# Fitting a nanobody to a copper chaperone from Nitrosomonas

The site on this Nitrosomonas copper chaperone poses a problem of mixed chemistry. Hydrophobic helical side chains lie beside charged carboxylates and glycine-containing loops, so a binder must cover nonpolar surface while finding partners for the polar groups it buries. All structures and binding effects described here are computed, and none is a laboratory measurement.

Target sequence: MIQTTLIKIGGMTCMGCVKSIQTILDGTSGINQVEISLDQALATIQHDPAIVDVDQLKAIIEDTGFEIINE

Starting nanobody: EVQLQESGGGLVQAGGSLRLSCAASGSISSYALAGWYRQAPGKQREVVAVITLRGRAGYVDSVKGRFTISRDNAKNTVYLQMNSLKPEDTAVYYCNVLSYYDDDDSEWGKGTLVTVSS

A model of the two together, with the target as the first chain:
Amino acid sequence: MIQTTLIKIGGMTCMGCVKSIQTILDGTSGINQVEISLDQALATIQHDPAIVDVDQLKAIIEDTGFEIINE
Amino acid sequence: EVQLQESGGGLVQAGGSLRLSCAASGSISSYALAGWYRQAPGKQREVVAVITLRGRAGYVDSVKGRFTISRDNAKNTVYLQMNSLKPEDTAVYYCNVLSYYDDDDSEWGKGTLVTVSS
């Protein structure tokens, strides 16, 4: 089943950062769509959790050098 | 301040290969992301490939399976292997790095021209 997961990302300061994270996520199996808002510091990800779960999404984002903000 | 210099471009026939290099003046091991970008005449600069410190790579759909990004942190160099080149790959290619909280280093160099003839 497709889920929508919202992940807050710290340290994004430009559109180059957004496009780079988008490119990494778009290449990941199980992700249908990614929207990243620089203003909101937020990634909105439609994914199949049977293929890529939330912990894996967070790990991919952390691998890009940005922090996951837990609220 | 890290200075980046692109090289390896040239004129190549469709179906050919080129390897681009991006030499840094200092250590790139503190930059979590490195990438290759390109700008074709009359178009905006677009991302081509990005790679993390741990080697996770992402590619724009138009180059998947044809291009491979790699980085050698010991040599402070980022590479782009371009295979099965197409005329639509013709562009000036740029490299860049991003820091965790400081992306002002996104200033662009002169790039390296890749021309793919049909």
């Amino acid at each position: 089943m497709i889920q929508t997961t919202l992940i807050k990302i710290g340290g994004m300061t430009c559109m180059g950062c957004v496009k780079s994270i988008q490119t990494i996520l778009d290449g990941t199996s199980g992700i249908n769509q990614v929207e990243i808002s620089l203003d909101q510091a937020l990634a909105t990800i439609q994914h199949d959790p049977a293929i890529v779960d939330v912990d894996q999404l967070k790990a991919i984002i952390e691998d890009t050098g940005f922090e996951i903000i837990n609220e | 301040e890290v200075q980046l210099q692109e090289s390896g471009g040239g004129l190549v026939q469709a179906g050919g290969s080129l390897r681009l290099s991006c030499a840094a003046s200092g250590s790139i091991s503190s930059y979590a992301l490195a990438g290759w970008y390109r700008q074709a005449p009359g178009k905006q600069r677009e991302v081509v490939a990005v790679i993390t410190l741990r080697g996770r790579a992402g590619y724009v759909d138009s180059v998947k399976g044809r291009f491979t990004i790699s980085r050698d942190n010991a040599k402070n160099t980022v590479y782009l292997q371009m295979n099965s080149l197409k005329p639509e790959d013709t562009a000036v290619y740029y490299c860049n790095v991003l820091s965790y909280y400081d992306d002002d280093d996104s200033e662009w160099g002169k790039g390296t021209l890749v021309t793919v003839s049909s």

Numbering runs sequentially along each chain rather than by an antibody scheme. CDR1, CDR2 and CDR3 are the binder's variable loops. Each variant is made from, and compared with, the best design so far, called the parent.

## 1. Position 54

The binder bearing threonine in place of Arg54, in CDR2, is predicted to perform like the parent. Arginine forms a salt bridge with the target's Asp63, whereas threonine hydrogen-bonds to that residue and still lies against it. A neutral donor seems sufficient here, but the mutation is not kept.

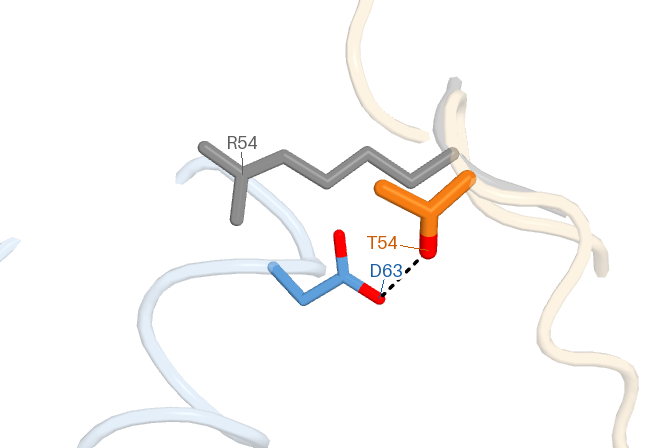
Threonine (orange, new) in place of Arg54 (gray, old), beside the target's Asp63 (blue). Throughout, dashed lines are the polar contacts of just the one model drawn; the description keeps to bonds found in a majority of the models.

## 2. Position 99

With arginine in place of Ser99, in CDR3, the modelled binder appears to match the parent. Serine has no stable contact with the target, and the much longer arginine only grazes the target's Cys17. The parent stands.

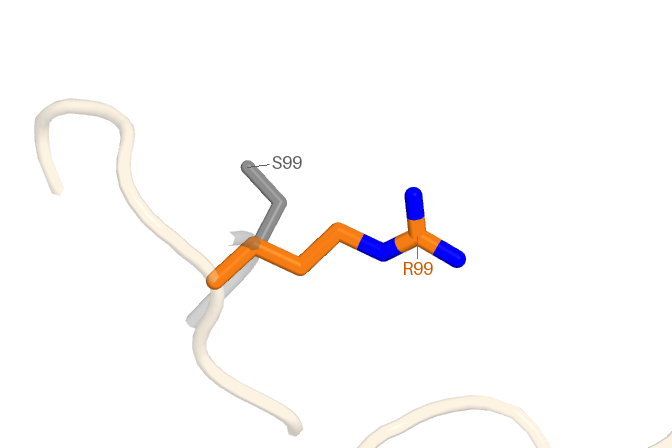
Arginine in place of Ser99, with no target residue near enough to draw.

## 3. Position 58

Introducing asparagine in place of Gly58, in CDR2, greatly loosens the predicted grip on the target. Glycine just reaches the target's Thr23 and Ile24, and the variant yields no reliable model of the complex. There may be no room for asparagine against this helix, or the binder's backbone may need glycine's conformational freedom. Gly58 stays.

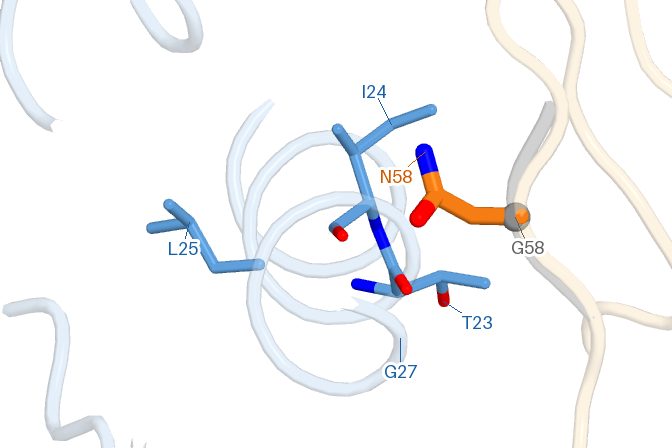
Asparagine in place of Gly58, laid onto the parent's pose, near the target's Thr23, Ile24 and Gly27.

## 4. Position 33

Given histidine in place of Leu33, in CDR1, the binder is expected to bind more loosely. Leucine rests on the target's Thr64, while the histidine variant cannot be placed with confidence. A polar ring is probably a poor substitute for an aliphatic side chain here, and leucine is retained.

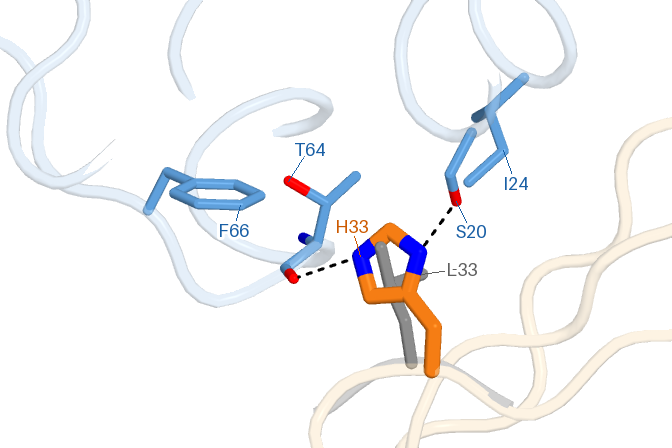
Histidine in place of Leu33, with the target's Ser20, Ile24, Thr64 and Phe66.

## 5. Position 56

With glutamate in place of Arg56, in CDR2, the computed hold on the target loosens sharply. Arginine both lies against the target's Ile24 and Ile60 and forms a salt bridge with its Asp63. The variant has no dependable pose, plausibly because glutamate offers less nonpolar surface and repels the aspartate. Arg56 stays.

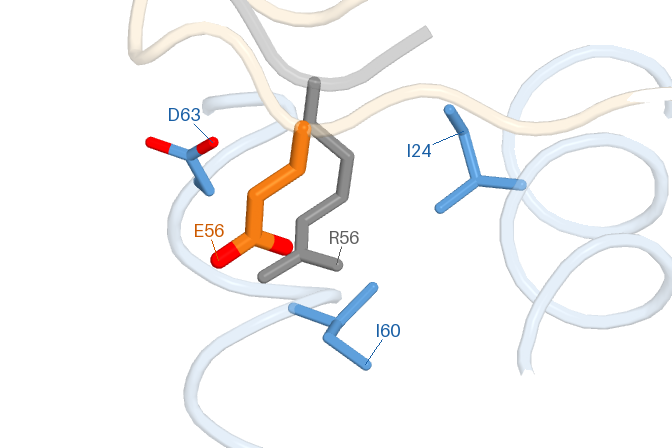
Glutamate in place of Arg56, with the target's Ile24, Ile60 and Asp63.

## 6. Positions 52 and 58

The binder bearing alanine in place of Thr52 and asparagine in place of Gly58 is predicted to fall far short of the parent. Thr52, in CDR2, contacts the target's Thr64 and hydrogen-bonds to its Asp63, a bond alanine's side chain cannot make. No trustworthy pose emerges, but Asn58 does the same alone, so the cost of alanine is unknown. Neither mutation is kept.

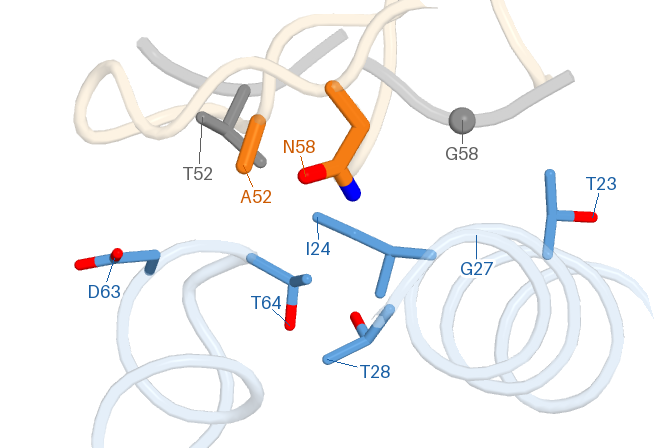
Alanine in place of Thr52 and asparagine in place of Gly58, near the target's Thr23, Ile24, Asp63 and Thr64.

## 7. Positions 54, 100 and 102

With threonine in place of Arg54, proline in place of Tyr100 and leucine in place of Asp102, the modelled binder appears to outbind the parent. Thr54 again hydrogen-bonds to the target's Asp63. In CDR3, Tyr100 lies along the target's Gly65, Phe66 and Glu67, hydrogen-bonding to the last, whereas proline sits against Gly11 and Phe66. Leu102 brushes the target's Thr13, where aspartate has no lasting contact.

The binder's Tyr101 also gains contact with the target's Gly10 and Glu67, and a backbone-to-backbone hydrogen bond with Gly11. Since Thr54 alone is neutral, the benefit probably comes from a reseated CDR3, though proline and leucine cannot be credited separately. This variant becomes the parent.

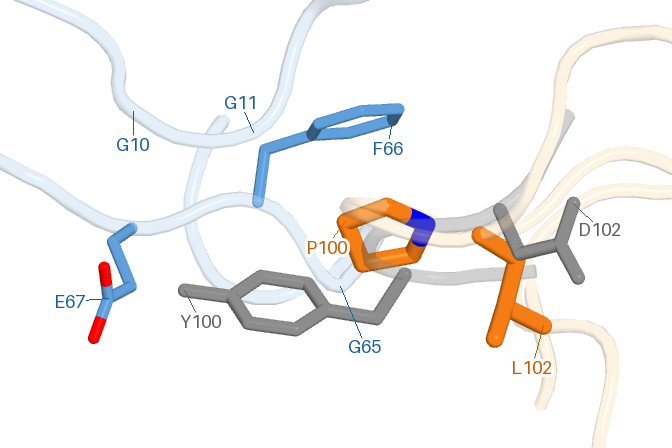
Proline in place of Tyr100 and leucine in place of Asp102, with the target's Gly10, Gly11, Phe66 and Glu67.

## 8. Positions 33 and 54

Introducing lysine in place of Leu33 and phenylalanine in place of Thr54 severely weakens the predicted grip. The parent's residues engage the target's Thr64 and Asp63, respectively, but the variant has no credible pose. Lysine may bury a charge, and phenylalanine cannot donate a side-chain hydrogen bond to the aspartate. Either could be responsible, and both are dropped.

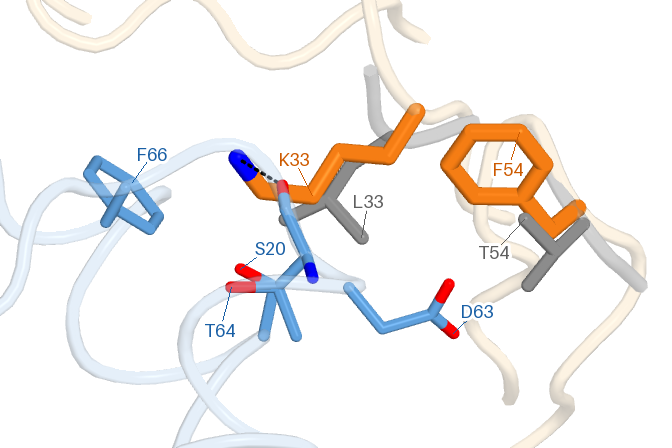
Lysine in place of Leu33 and phenylalanine in place of Thr54, with the target's Ser20, Asp63, Thr64 and Phe66.

## 9. Position 106

Given aspartate in place of Ser106, in CDR3, the binder is expected to bind about as before. Neither residue touches the target consistently, which may be why the charge is tolerated. The binder's framework residue Val47 gains contact with the target's Lys19, without evident benefit. The parent is unchanged.

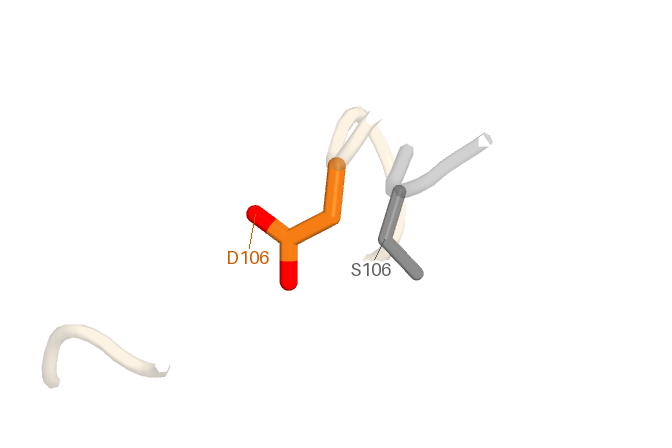
Aspartate in place of Ser106, with no target residue within drawing range.

## 10. Positions 32, 98 and 102

With valine in place of Ala32, phenylalanine in place of Leu98 and valine in place of Leu102, the computed hold is essentially unchanged. In CDR1, Val32 settles on the target's Thr64, Gly65 and Phe66, a stretch that alanine only skims. In CDR3, Phe98 covers the target's Cys14, Gly16 and Cys17, where leucine makes only light contact, and the Val102 backbone hydrogen-bonds to Thr13. More contact does not guarantee a better design, and the set is not kept.

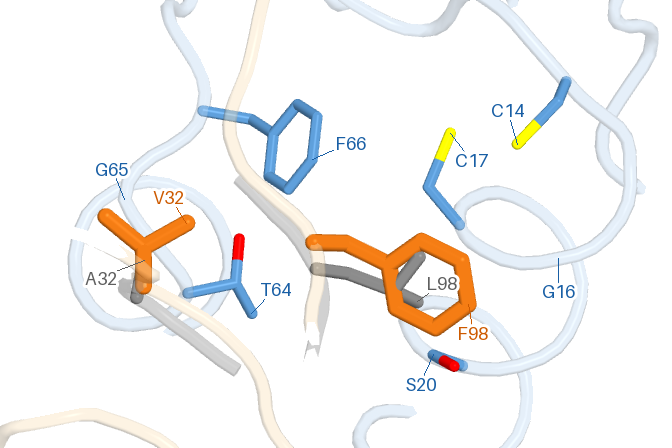
Phenylalanine in place of Leu98 and valine in place of Ala32, with the target's Cys14, Cys17, Thr64 and Phe66.

## 11. Positions 32 and 102

The binder bearing glycine in place of Ala32 and tyrosine in place of Leu102 is predicted to outperform the parent. Gly32, like alanine, only skims the target near Thr64 and Gly65, while Tyr102 gains a backbone hydrogen bond to the target's Thr13. Elsewhere, the binder's Leu33 now reaches the target's Ser20 and Ile24, and Val47 meets Lys19. Removing a methyl group may let CDR1 settle closer, although the two mutations are not separated here. Both are carried forward.

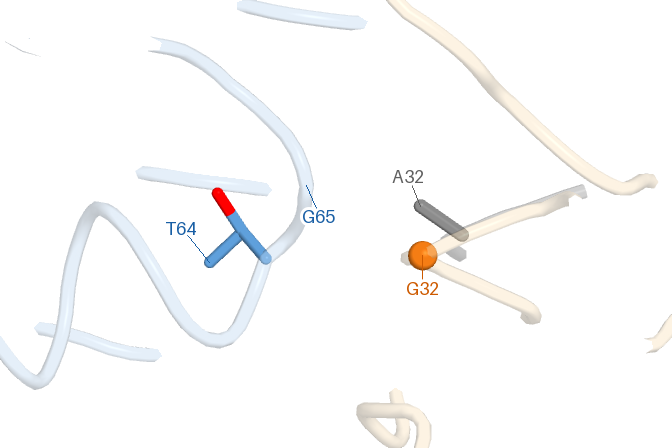
Glycine in place of Ala32, beside the target's Thr64 and Gly65.

## 12. Positions 32, 100 and 105

With alanine in place of Gly32, glycine in place of Pro100 and glycine in place of Asp105, the modelled binder appears to underperform the parent. Gly100 only grazes the target's Gly11, Gly65 and Phe66, on which proline rests, and Gly105 gives up aspartate's contact with the target's Cys14. Ala32 touches as lightly as glycine, yet the binder's Leu33 and Val47 lose the contacts they gained in variant 11. This fits a role for Gly32, though a more flexible CDR3 could also contribute. The parent stands.

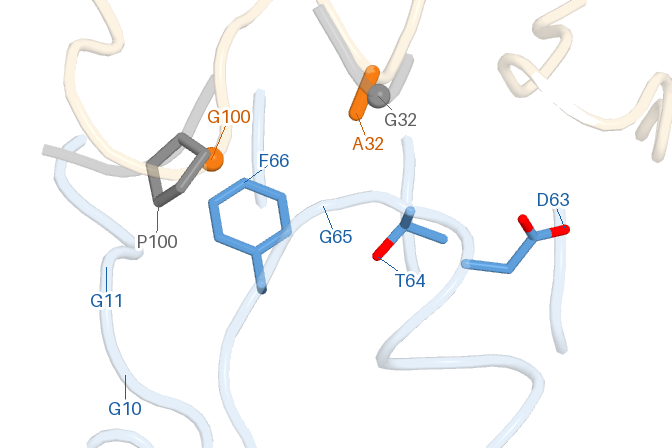
Glycine in place of Pro100 and alanine in place of Gly32, with the target's Gly11, Thr64, Gly65 and Phe66.

## 13. Position 101

Introducing phenylalanine in place of Tyr101 loosens the predicted grip. Tyrosine lies against the target's Gly10, Gly11 and Glu67, with a backbone hydrogen bond to Gly11 and another hydrogen bond to Glu67. Phenylalanine holds none of these contacts steadily. Because the residues differ only by a hydroxyl, that group probably anchors the ring to the glutamate. Tyr101 stays.

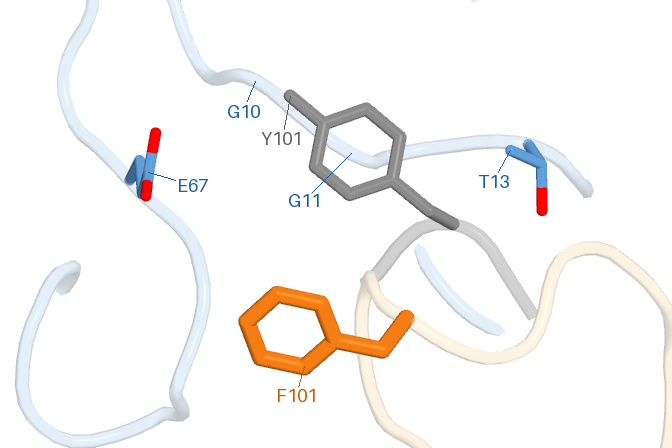
Phenylalanine in place of Tyr101, with the target's Gly10, Gly11, Thr13 and Glu67.

## 14. Position 99

Given arginine in place of Ser99, the binder is expected to bind more tightly. Both residues merely brush the target's Phe66, so the contacts do not explain the gain. The same mutation is neutral in variant 2, suggesting that its value depends on the changes made since. Arg99 is carried forward.

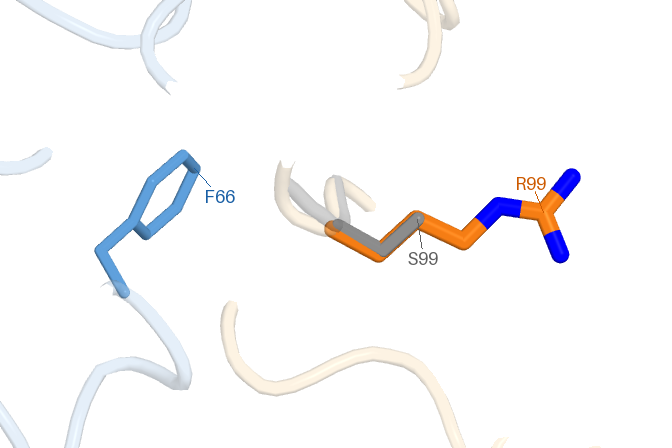
Arginine in place of Ser99, near the target's Phe66.

## 15. Position 102

With leucine in place of Tyr102, the computed hold stays about the same. The backbone hydrogen bond to the target's Thr13 survives. The binder's Leu98 closes on the target's Cys17, while its Asp105 loses a hydrogen bond to the target's Gly16 backbone. The tyrosine ring seems dispensable, which points indirectly to Gly32 as the useful mutation in variant 11. The parent keeps Tyr102.

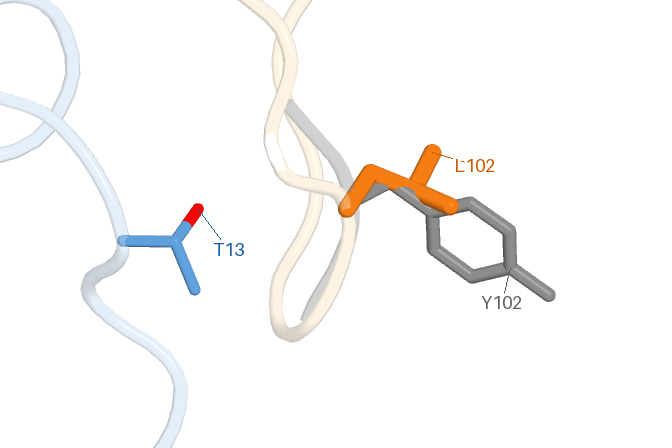
Leucine in place of Tyr102, beside the target's Thr13.

## 16. Positions 59, 100 and 101

The binder bearing valine in place of Tyr59, isoleucine in place of Pro100 and leucine in place of Tyr101 is predicted to do far worse than the parent. Position 59, in CDR2, grazes the target's Thr23 either way. Ile100 keeps the target's Gly65 and Phe66 but loses Gly11, and Leu101 finds no stable contact. The binder's Tyr102 also loses its bond to the target's Thr13, while Leu33 parts from Ser20 and Val47 from Thr23. CDR3 appears to come away from the target's loop, though no single mutation can be blamed. None is kept.

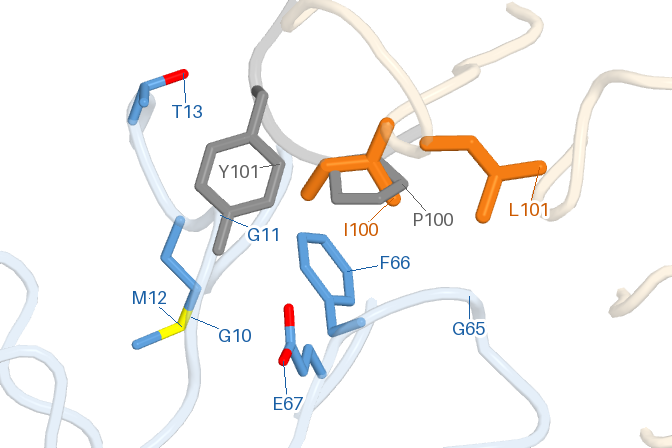
Isoleucine in place of Pro100 and leucine in place of Tyr101, with the target's Gly11, Thr13, Phe66 and Glu67.

## 17. Positions 33, 101 and 103

With methionine in place of Leu33, leucine in place of Tyr101 and glutamate in place of Asp103, the modelled binder appears weaker than the parent. Met33 keeps the target's Ser20, Thr64 and Phe66 but misses Ile24. Leu101 preserves the backbone bond to the target's Gly11 but loses Gly10 and Glu67. Glu103, in CDR3, brushes the target's Thr13 but no longer Cys14. The binder's Val47 also leaves Lys19, and Tyr102 loses its bond to Thr13. Several losses may add up here, and the parent stands.

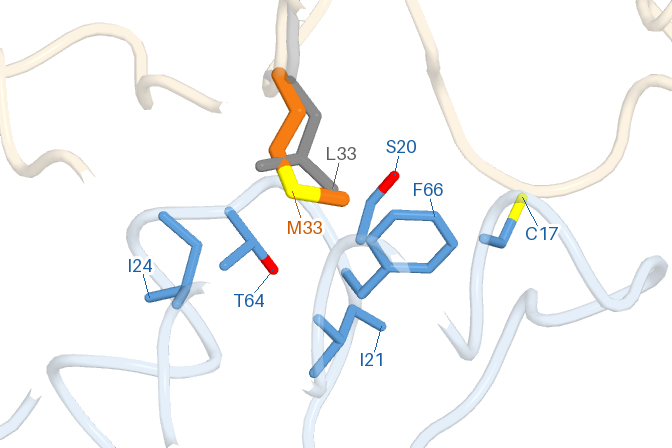
Methionine in place of Leu33, with the target's Ser20, Ile24, Thr64 and Phe66.

## 18. Positions 32, 98 and 102

Introducing isoleucine in place of Gly32, isoleucine in place of Leu98 and tryptophan in place of Tyr102 greatly loosens the predicted grip. Ile32 presses on the target's Thr64 and Gly65, Ile98 firms up contact with Cys17, and Trp102 keeps the backbone bond to Thr13. However, the binder's Val47, Pro100 and Asp105 lose their links to the target's Lys19, Gly11 and Gly16, respectively. The added bulk may shift the binder off its seat. The set is discarded.

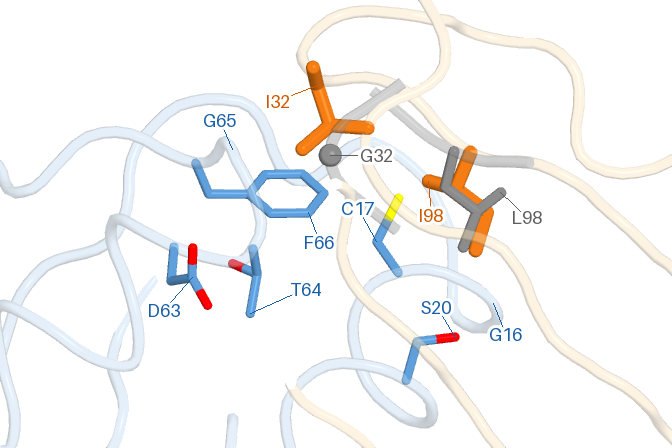
Isoleucine in place of both Gly32 and Leu98, with the target's Cys17, Ser20, Thr64 and Gly65.

## 19. Positions 32 and 33

Given tyrosine in place of Gly32 and phenylalanine in place of Leu33, the binder is expected to bind much more loosely. Tyr32 lies on the target's Thr64 and Gly65, Phe33 adds the target's Ile21 to leucine's contacts, and Leu98 closes on Gly16. Yet the binder's framework lets go: Tyr37 loses its hydrogen bond to the target's Ser20, and Val47 leaves Lys19 and Thr23. One or both rings may prop the surfaces apart, and neither is kept.

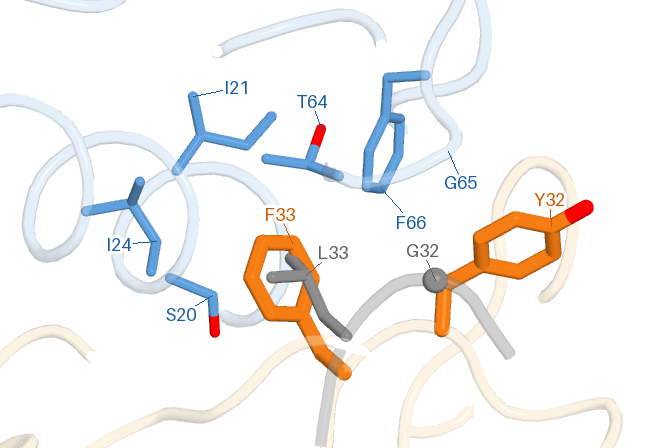
Phenylalanine in place of Leu33 and tyrosine in place of Gly32, with the target's Ser20, Ile21, Ile24 and Thr64.

## The resulting design

The best design overall is variant 14, which differs from the start by Gly32, Thr54, Arg99, Pro100 and Tyr102. It is predicted to bind far better than the starting nanobody, although its modelled interface is only moderately certain.

Final sequence: EVQLQESGGGLVQAGGSLRLSCAASGSISSYGLAGWYRQAPGKQREVVAVITLTGRAGYVDSVKGRFTISRDNAKNTVYLQMNSLKPEDTAVYYCNVLRPYYDDDSEWGKGTLVTVSS

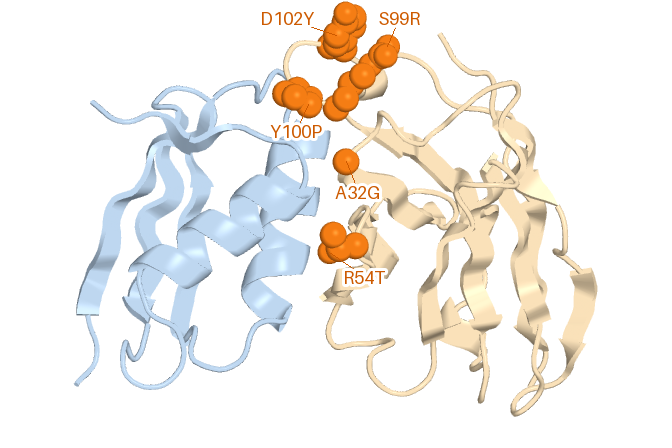
The final complex, with the target in pale blue, the binder in pale orange and side chains that differ from the start as orange spheres.

## What the target asks of a binder

Against the target's helices, the predictions favor a close aliphatic fit. The binder's Leu33 covers Ser20, Ile24, Thr64 and Phe66, supported by Val47, Val50 and a hydrogen bond from Tyr37. Glycine is preferred at position 58, and probably at 32. The target's Asp63 is best met by hydrogen-bond donors and positive charge: threonine at 52, threonine or arginine at 54, and arginine at 56, which also covers Ile24 and Ile60.

In CDR3, the models favor Pro100 followed by Tyr101, whose backbone pairs with the target's Gly11 and whose hydroxyl probably holds Glu67. Position 102 binds the target's Thr13 through its backbone and accepts leucine or tyrosine, while Asp105 meets the target's Cys14 and Gly16. Arg99 helps in the later loop, for reasons the contacts leave open.

The predictions argue against an acid at 56, asparagine at 58, histidine at 33 and removal of the Tyr101 hydroxyl. Less certainly, because these mutations come only in combination, they also disfavor lysine at 33, phenylalanine at 54 and large side chains at 32 and 33, where added local contact can accompany losses across the rest of the interface.